# Substitutions in a minibinder against formate dehydrogenase

This site on formate dehydrogenase from Desulfovibrionales posed a mixed chemical problem. A binder had to cover hydrophobic side chains spread over helix, strand and loop, while satisfying the backbone groups and charges among them. All structures and binding outcomes here were predicted by computation, and none was measured.

Target sequence, possibly one domain of the enzyme: MDRASAIRYLVDAQGNRQGVLIDEALWPYVERAVLAALERLCPQERVIPEPLADYELLQKNWDFRYPFCEAVECATCGAATENWRRDEPRKFVLRAANLGGLVAYQCLACKSRITRRHFKDKVSITCSPPCPER

Starting minibinder, 91 residues: SEELKEKIVEILKFYEEINHDPPPDKILKAMVEKAYKKVKSYKNGSSDPSSIEEVVKAIANLVFFEDEEDEYSEDKEKFIEAALRLFKSLQ

Predicted structure:
């Protein structure tokens, strides 16, 4: 592997950098770190189905003394809805739900995670901004 | 099989120790039925040891958050260990 050619740059017609080429012999040594950084910076856009079946199972079996609530509010950016499923366009997507009383959403405007945990006498809501790049 | 459901309920009661409250009765019944279906599918002889672990993790996901930042992660490990002992005793 020639040191001078181990890393090369792709440029457009205006001379702006558009990408980087890493020599195949170098790639195994940096692959893990590069892929980890890529996942943090630009998580793979998989169509991850909203876990609606789990959400609806919790809703169907709802037995807390307070009503089931479909309102969502993002404390980070102020986006809000009275029913996350009825928004057009959508403001929130469902990320997790289980019979233990967890319901988690992601704000589509700012990518914060809103987690609602249901207890006998209270609801605990936390809003976490997306994991900062580090 | 009623004995198996009772063991599943016993395992799910660790939920009380970490959530301050037992789940409401209807939710608890739904948890037991979902867990029972997973265990019954496994017990019918189609599974290897890694399948046992997958079933136990599926039961843990009924009550615990998958987020590693969850303050209950140590209790999730205790739950998994207890559930594995239960399933080993059923073989």
């Amino acid at each position: 592997m020639d040191r001078a050619s181990a890393i090369r740059y792709l440029v457009d017609a205006q001379g702006n950098r558009q990408g980087v080429l890493i020599d195949e012999a170098l790639w195994p040594y940096v692959e893990r770190a590069v892929l980890a950084a890529l996942e943090r910076l630009c998580p793979q856009e998989r169509v991850i189905p909203e876990p609606l079946a789990d959400y609806e199972l919790l809703q169907k079996n709802w037995d807390f003394r307070y009503p089931f609530c479909e309102a969502v509010e993002c404390a980070t950016c102020g986006a809000a809805t009275e029913n996350w499923r009825r928004d057009e366009p959508r403001k929130f997507v469902l990320r997790a739900a289980n019979l233990g009383g967890l319901v988690a959403y992601q704000c589509l405007a700012c990518k914060s995670r809103i987690t609602r945990r249901h207890f006998k006498d209270k609801v605990s809501i936390t809003c976490s901004p997306p994991c900062p790049e580090r | 099989s009623e004995e198996l459901k009772e063991k599943i309920v016993e395992i799910l009661k660790f939920y009380e120790e970490i959530n301050h409250d037992p789940p409401p009765d209807k939710i608890l019944k739904a948890m037991v039925e979902k867990a029972y279906k997973k265990v019954k599918s496994y017990k019918n002889g189609s599974s290897d040891p890694s399948s046992i672990e997958e079933v136990v993790k599926a039961i843990a996901n009924l009550v615990f958050f998958e987020d590693e930042e969850d303050e209950y992660s140590e209790d999730k490990e205790k739950f998994i260990e207890a559930a594995l002992r239960l399933f080993k005793s059923l073989q």

The starting design served as the current lead until a mutant improved on it, and each mutant was built from the lead of the moment.

## 1. F65V

Binder F65, in the loop after helix 3, rested against target L102. The F65V mutant was compared with the current lead, and its predicted binding was judged about equivalent. The valine could not be placed reliably, but the tie suggested that the ring added little in this background. The substitution was not kept.

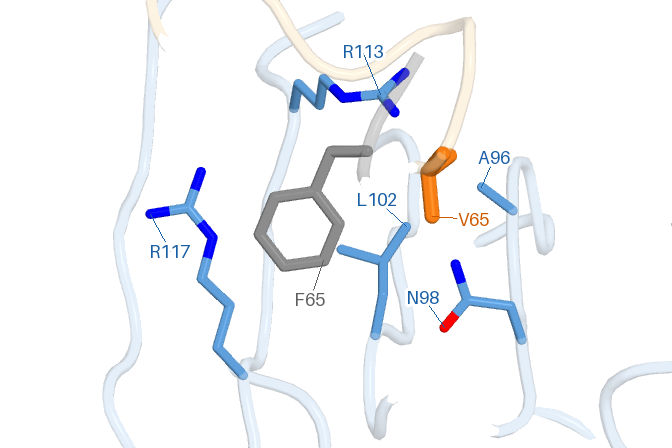
F65V laid onto the earlier pose, with the old side chain gray, the new one orange, and target A96, N98, L102, R113 and R117 blue. Only one of the repeated predictions is pictured each time, with dashes for its possible hydrogen bonds; the description keeps to bonds found in a majority of the models.

## 2. L62F

Binder L62, in helix 3, shared a backbone-to-backbone hydrogen bond with target G100. For L62F, the predicted strength of binding shrank, and the lead stood. No dependable bound arrangement emerged. Phenylalanine offers the same backbone groups, so its bulkier ring may have disturbed their positioning.

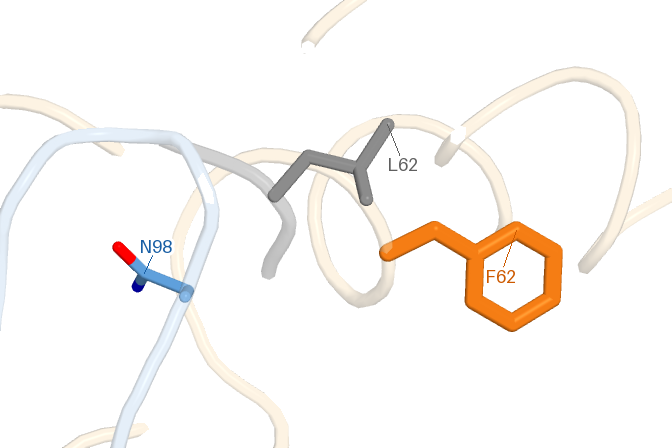
L62F overlaid on the earlier pose, near target N98.

## 3. N19H + A30E

Binder N19 in helix 1 had no steady target contact, while A30 in helix 2 lay against target N61 and L99. With N19H + A30E, the computed affinity fell, and both were dropped. The new contacts were uncertain. A carboxylate beside a leucine could have been costly to desolvate, though the histidine's effect was not separated.

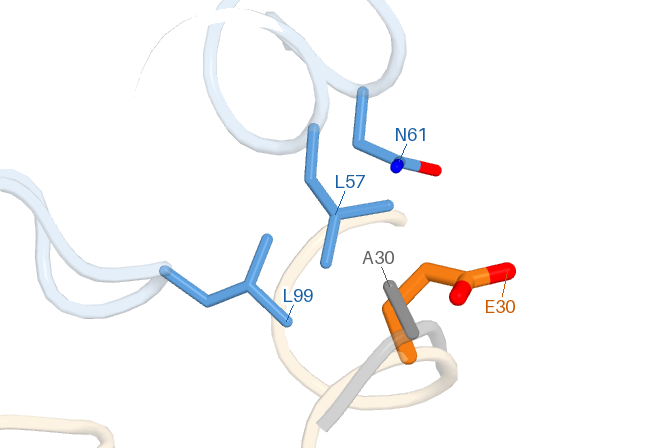
A30E with target L57, N61 and L99.

## 4. A30S + F65E

This mutant put polar side chains at binder A30, which touched target N61 and L99, and binder F65, which touched target L102. Its modelled binding was judged worse than that of the current lead, which stayed. Its placement was unresolved. Either substitution might have weakened a hydrophobic contact with a target leucine.

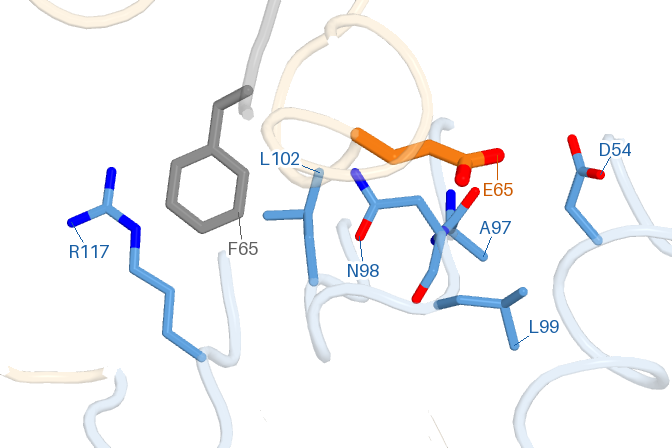
F65E laid onto the earlier pose, with target residues including N98, L102 and R117.

## 5. A30S

Here the only change was a hydroxyl added to binder A30, beside target N61 and L99. For A30S, the expected strength of binding declined, so alanine remained. Although no trustworthy geometry was obtained, serine alone was enough to cause a loss. It may have suited the leucine surface poorly, and it also favors helices less than alanine does.

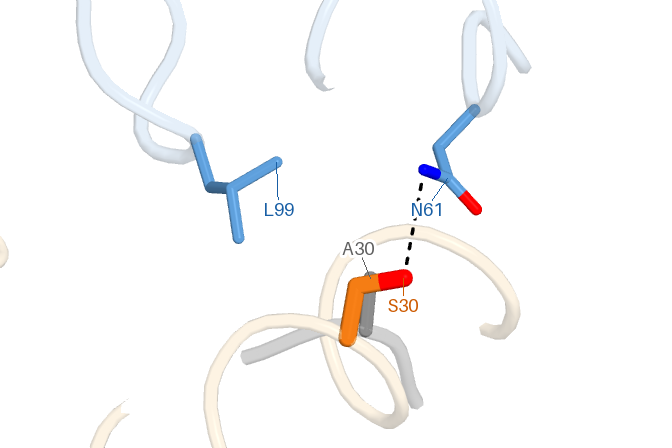
A30S with target N61 and L99.

## 6. I27V + A30M

In binder helix 2, I27 and A30 both contacted target N61 and L99, and I27 also reached target F64. With I27V + A30M, the predicted affinity dropped, and the pair was discarded. Neither side chain could be located with confidence. Valine may have left a gap, or methionine may have crowded the space that alanine had occupied.

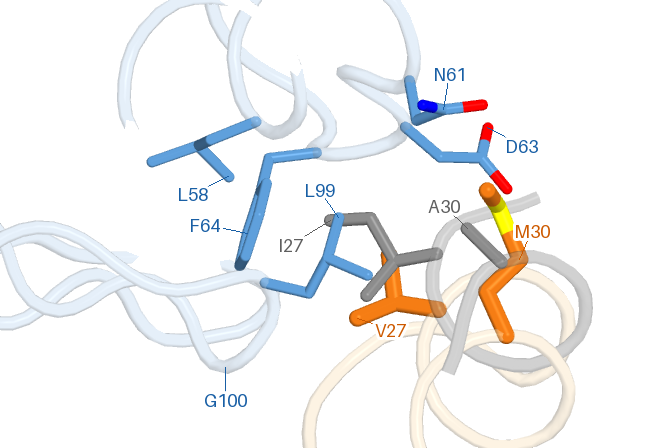
I27V + A30M among target residues including N61, F64 and L99.

## 7. A30L + F65Y

Binder A30, against target N61 and L99, became leucine, and binder F65, against target L102, became tyrosine. Set against the current lead, the mutant was predicted to bind worse and was not retained. Its contacts remained unclear. Limited room at position 30 would fit all the replacements so far, but the tyrosine could also have contributed.

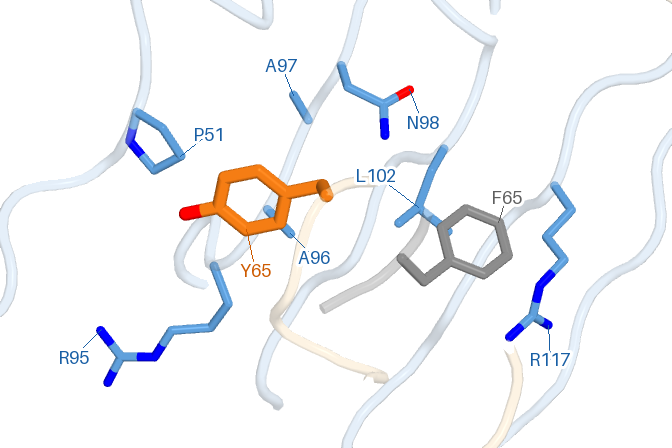
F65Y with target residues including A96, L102 and R117.

## 8. M31V + F65Y

Binder M31, in helix 2, leaned on target L99, and binder F65 on target L102. For M31V + F65Y, the computed strength of binding shrank, leaving the lead unchanged. The model did not settle on a reliable complex. Short, beta-branched valine may have served the helix or its contact poorly, although the tyrosine again prevented a clean attribution.

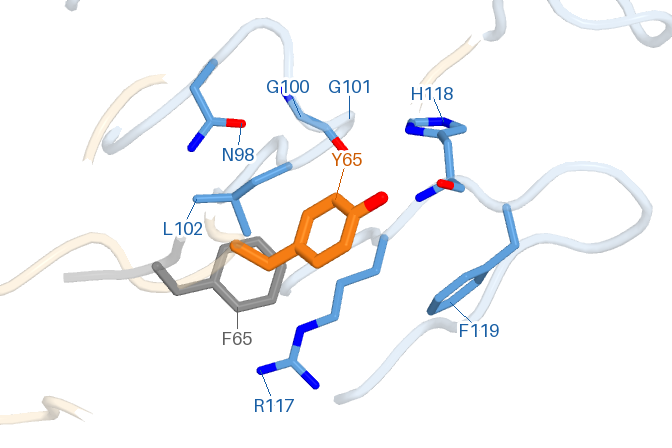
F65Y superimposed on the earlier pose, with target residues including L102, R117 and F119.

## 9. P24K

Binder P24, in the loop before helix 2, sat against target D63 and F64. With P24K, the modelled affinity fell, and proline was kept. Lysine could in principle pair with the aspartate, but the structure was too uncertain to tell. Losing proline's rigidity and compact packing surface probably outweighed any attraction.

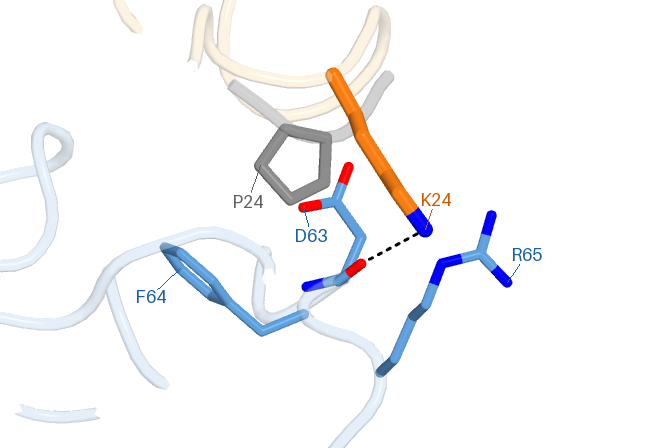
P24K with target D63, F64 and R65.

## 10. Y15W + I27V

Binder Y15, in helix 1, only grazed target G100, whereas binder I27 nestled among target N61, F64 and L99. The Y15W + I27V mutant was weighed against the current lead, and its predicted binding was judged worse. It gave no clear docking and was set aside. A second loss involving I27V hinted that isoleucine's extra carbon mattered, but each time an enlarged residue elsewhere could have been responsible.

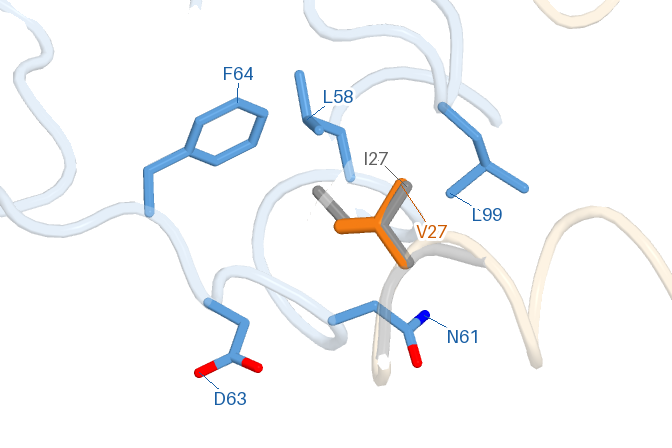
I27V with target L58, N61, D63, F64 and L99.

## 11. M31D + F64M

Binder M31 touched target L99, and binder F64, in the loop after helix 3, made a backbone hydrogen bond to target N98. For M31D + F64M, the predicted strength of binding decreased, and neither was adopted. The new contacts could not be established. A charge facing leucine was a plausible cause, as was removal of the aromatic ring from the loop.

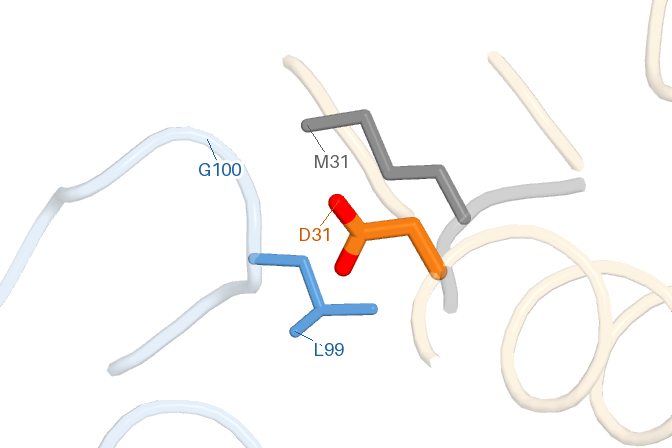
M31D laid onto the earlier pose, beside target L99 and G100.

## 12. M31L

Binder M31, in contact with target L99, was replaced by leucine alone. With M31L, the predicted affinity rose sharply, and this mutant became the current lead.

Binder L31 still met target L99, and contacts appeared elsewhere: binder V63 reached target G100, and binder F65 reached target V103 and T115. Leucine is less flexible than methionine, longer than valine and, unlike aspartate, hydrophobic. It may therefore have seated helix 2 in a way that helped the rest of the interface close.

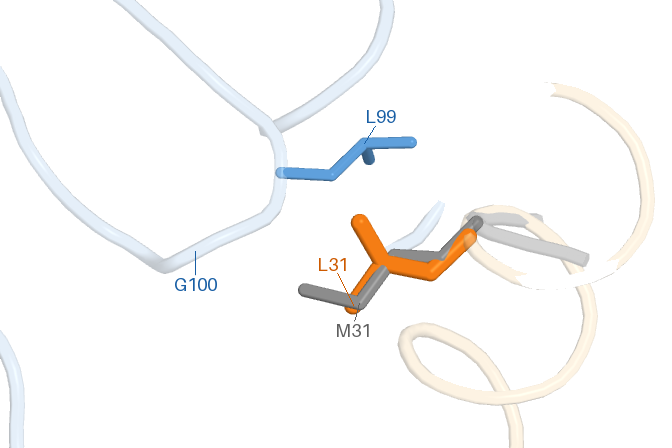
M31L with target L99 and G100.

## 13. V63R + F65Y

Binder V63, in helix 3, touched target G100, while binder F65 now lay among target A96, L102, V103, A104, T115 and R117. The computed binding of V63R + F65Y was judged far worse than that of the current lead, which was retained.

The arginine still touched target G100, but the tyrosine lost target V103, T115 and R117. Binder D67 also lost its salt bridge to target R113. New contacts from binder L31 to target G100 and from binder D70 to target R117, the latter a salt bridge, did not compensate. The hydroxyl may have fitted the pocket poorly, though the arginine could have shared the blame.

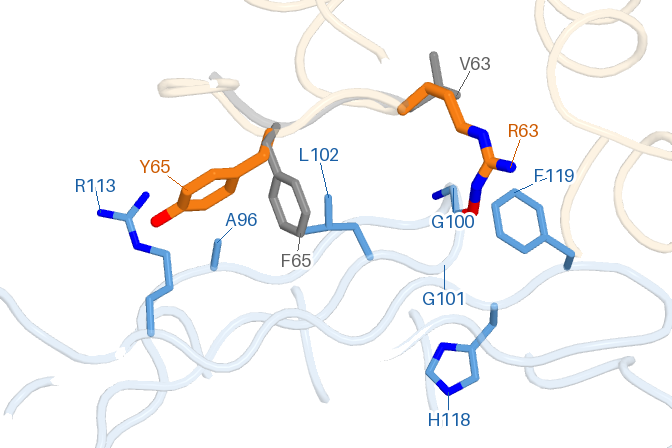
V63R + F65Y with target residues including A96, G100, L102 and R113.

## 14. P49F + K57E

Neither binder P49, in a loop, nor binder K57, in helix 3, had a lasting contact with the target. For P49F + K57E, the predicted strength of binding grew, and both joined M31L in the current lead. The new residues made no steady target contact either, so the contacts did not explain the gain. An effect on the binder's own fold or charge was possible.

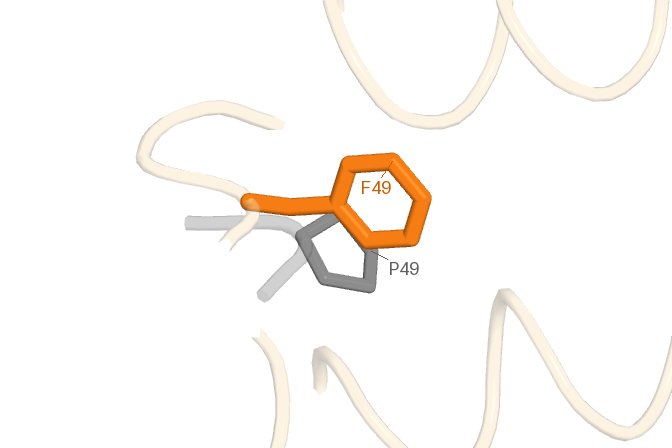
P49F, with no target residue close enough to be drawn.

## 15. P24D

Binder P24, still against target D63 and F64, became aspartate. With P24D, the expected affinity fell, and the lead held.

The aspartate formed a salt bridge with target K120 but brought a like charge close to target D63 and gave up target F64. Binder D25 lost its backbone hydrogen bond to target D63, although binder I27 gained contacts with target D63 and L99. Repulsion may have contributed, but since lysine had also fared worse, loss of the proline ring was the simpler common explanation.

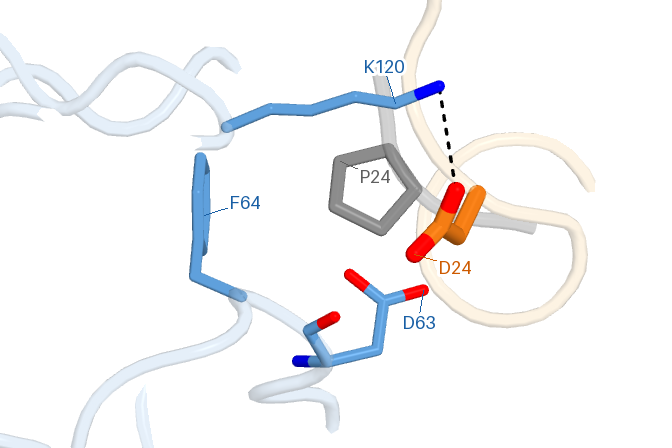
P24D with target D63, F64 and K120.

## 16. F64S + D67G

Within one binder loop, F64 made a backbone hydrogen bond to target N98, and D67 formed a salt bridge with target R113. Compared with the current lead, F64S + D67G was predicted to bind far worse and was rejected.

The binder shifted, with serine touching target F119 and glycine finding no steady partner. Binder D25, V63 and F65 lost their respective links to target D63, G100 and A96. A looser loop and the missing salt bridge could each have unseated it.

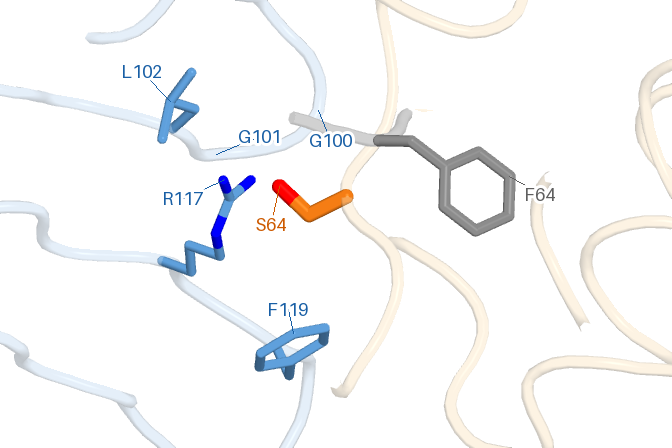
F64S with the old binder laid onto the new pose, near target G100, G101, L102, R117 and F119.

## 17. L62A + Y72S

Binder L62 held its backbone hydrogen bond with target G100, and binder Y72, in helix 4, lay against target R117. For L62A + Y72S, the modelled strength of binding shrank greatly, and neither was carried forward.

Alanine merely brushed target N98, L99 and G100, and serine had no stable contact. Binder V63 lost target G100, and binder F65 lost target A96. In helix 2, binder K34 traded target L99 for a salt bridge with target D54, while binder I27 and A30 picked up target L99 and N61, respectively. Together with L62F, this suggested that leucine's shape positioned the backbone, although losing the tyrosine may also have mattered.

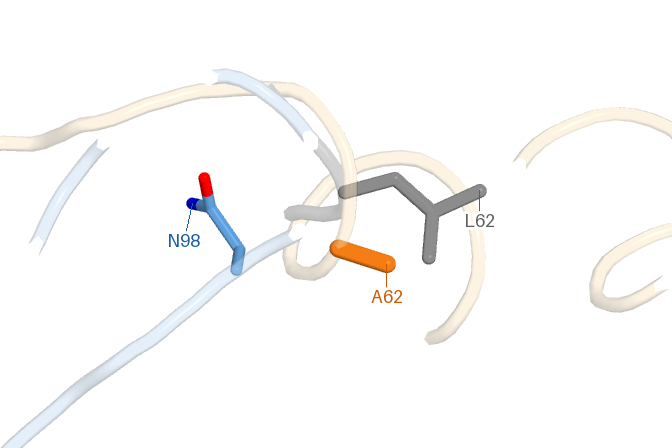
L62A near target N98.

## 18. P23F + I80K

Binder P23, in the loop before helix 2, and binder I80, in helix 4, both lacked a steady target contact. With P23F + I80K, the predicted affinity rose, and both entered the current lead.

The phenylalanine just skimmed target G100, and the lysine found no regular target partner. Binder P22, I27 and A30 gained contacts with target K120, L99 and N61, respectively. The loop and helix 2 may have settled closer, but neither substitution was tested alone.

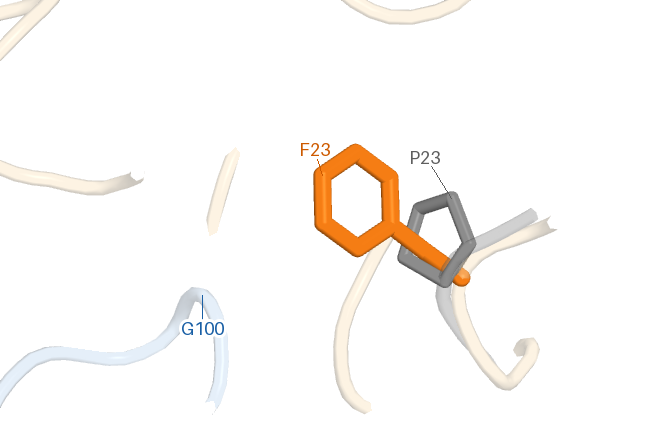
P23F near target G100.

## What the predictions favored

The best design overall carried P23F + M31L + P49F + K57E + I80K. It was predicted to bind far better than the starting design, and its interface was modelled with confidence.

Final sequence: SEELKEKIVEILKFYEEINHDPFPDKILKALVEKAYKKVKSYKNGSSDFSSIEEVVEAIANLVFFEDEEDEYSEDKEKFKEAALRLFKSLQ

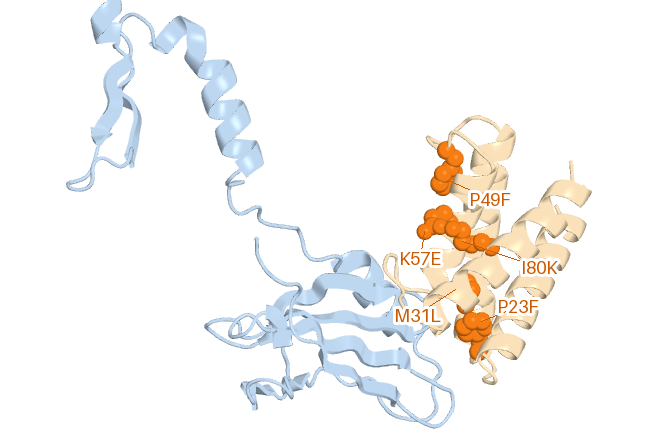
The final complex, with the target pale blue, the binder pale orange and side chains that differ from the start as orange spheres.

The predictions favored hydrophobic cover for target L99 from binder helix 2. Leucine at position 31 gave the only gain traced to a single substitution. Alanine was preferred at 30 and, less certainly, isoleucine at 27. Nearby, proline at 24 suited target D63 and F64 better than either charge, while binder D25 and K26 supplied backbone hydrogen bonds to target D63.

A second patch used backbone hydrogen bonds from binder N61 and F64 to target N98, and from binder L62 to target G100. Leucine was the favored side chain at 62. Binder F65 covered the target strands around L102, although valine had tied with it in the starting background. Acidic binder D67 and E68 paired with target R113 and R117, and binder Y72 rested against the latter.

The predictions argued against serine at binder position 30, a charge at 24 and phenylalanine at 62. Paired substitutions also cast doubt on bulk at 30, aspartate or valine at 31, arginine at 63, polar groups at 65, and trimming 62, 64, 67 or 72. Changes at positions with little or no target contact were worth trying, since two such pairs improved predicted binding.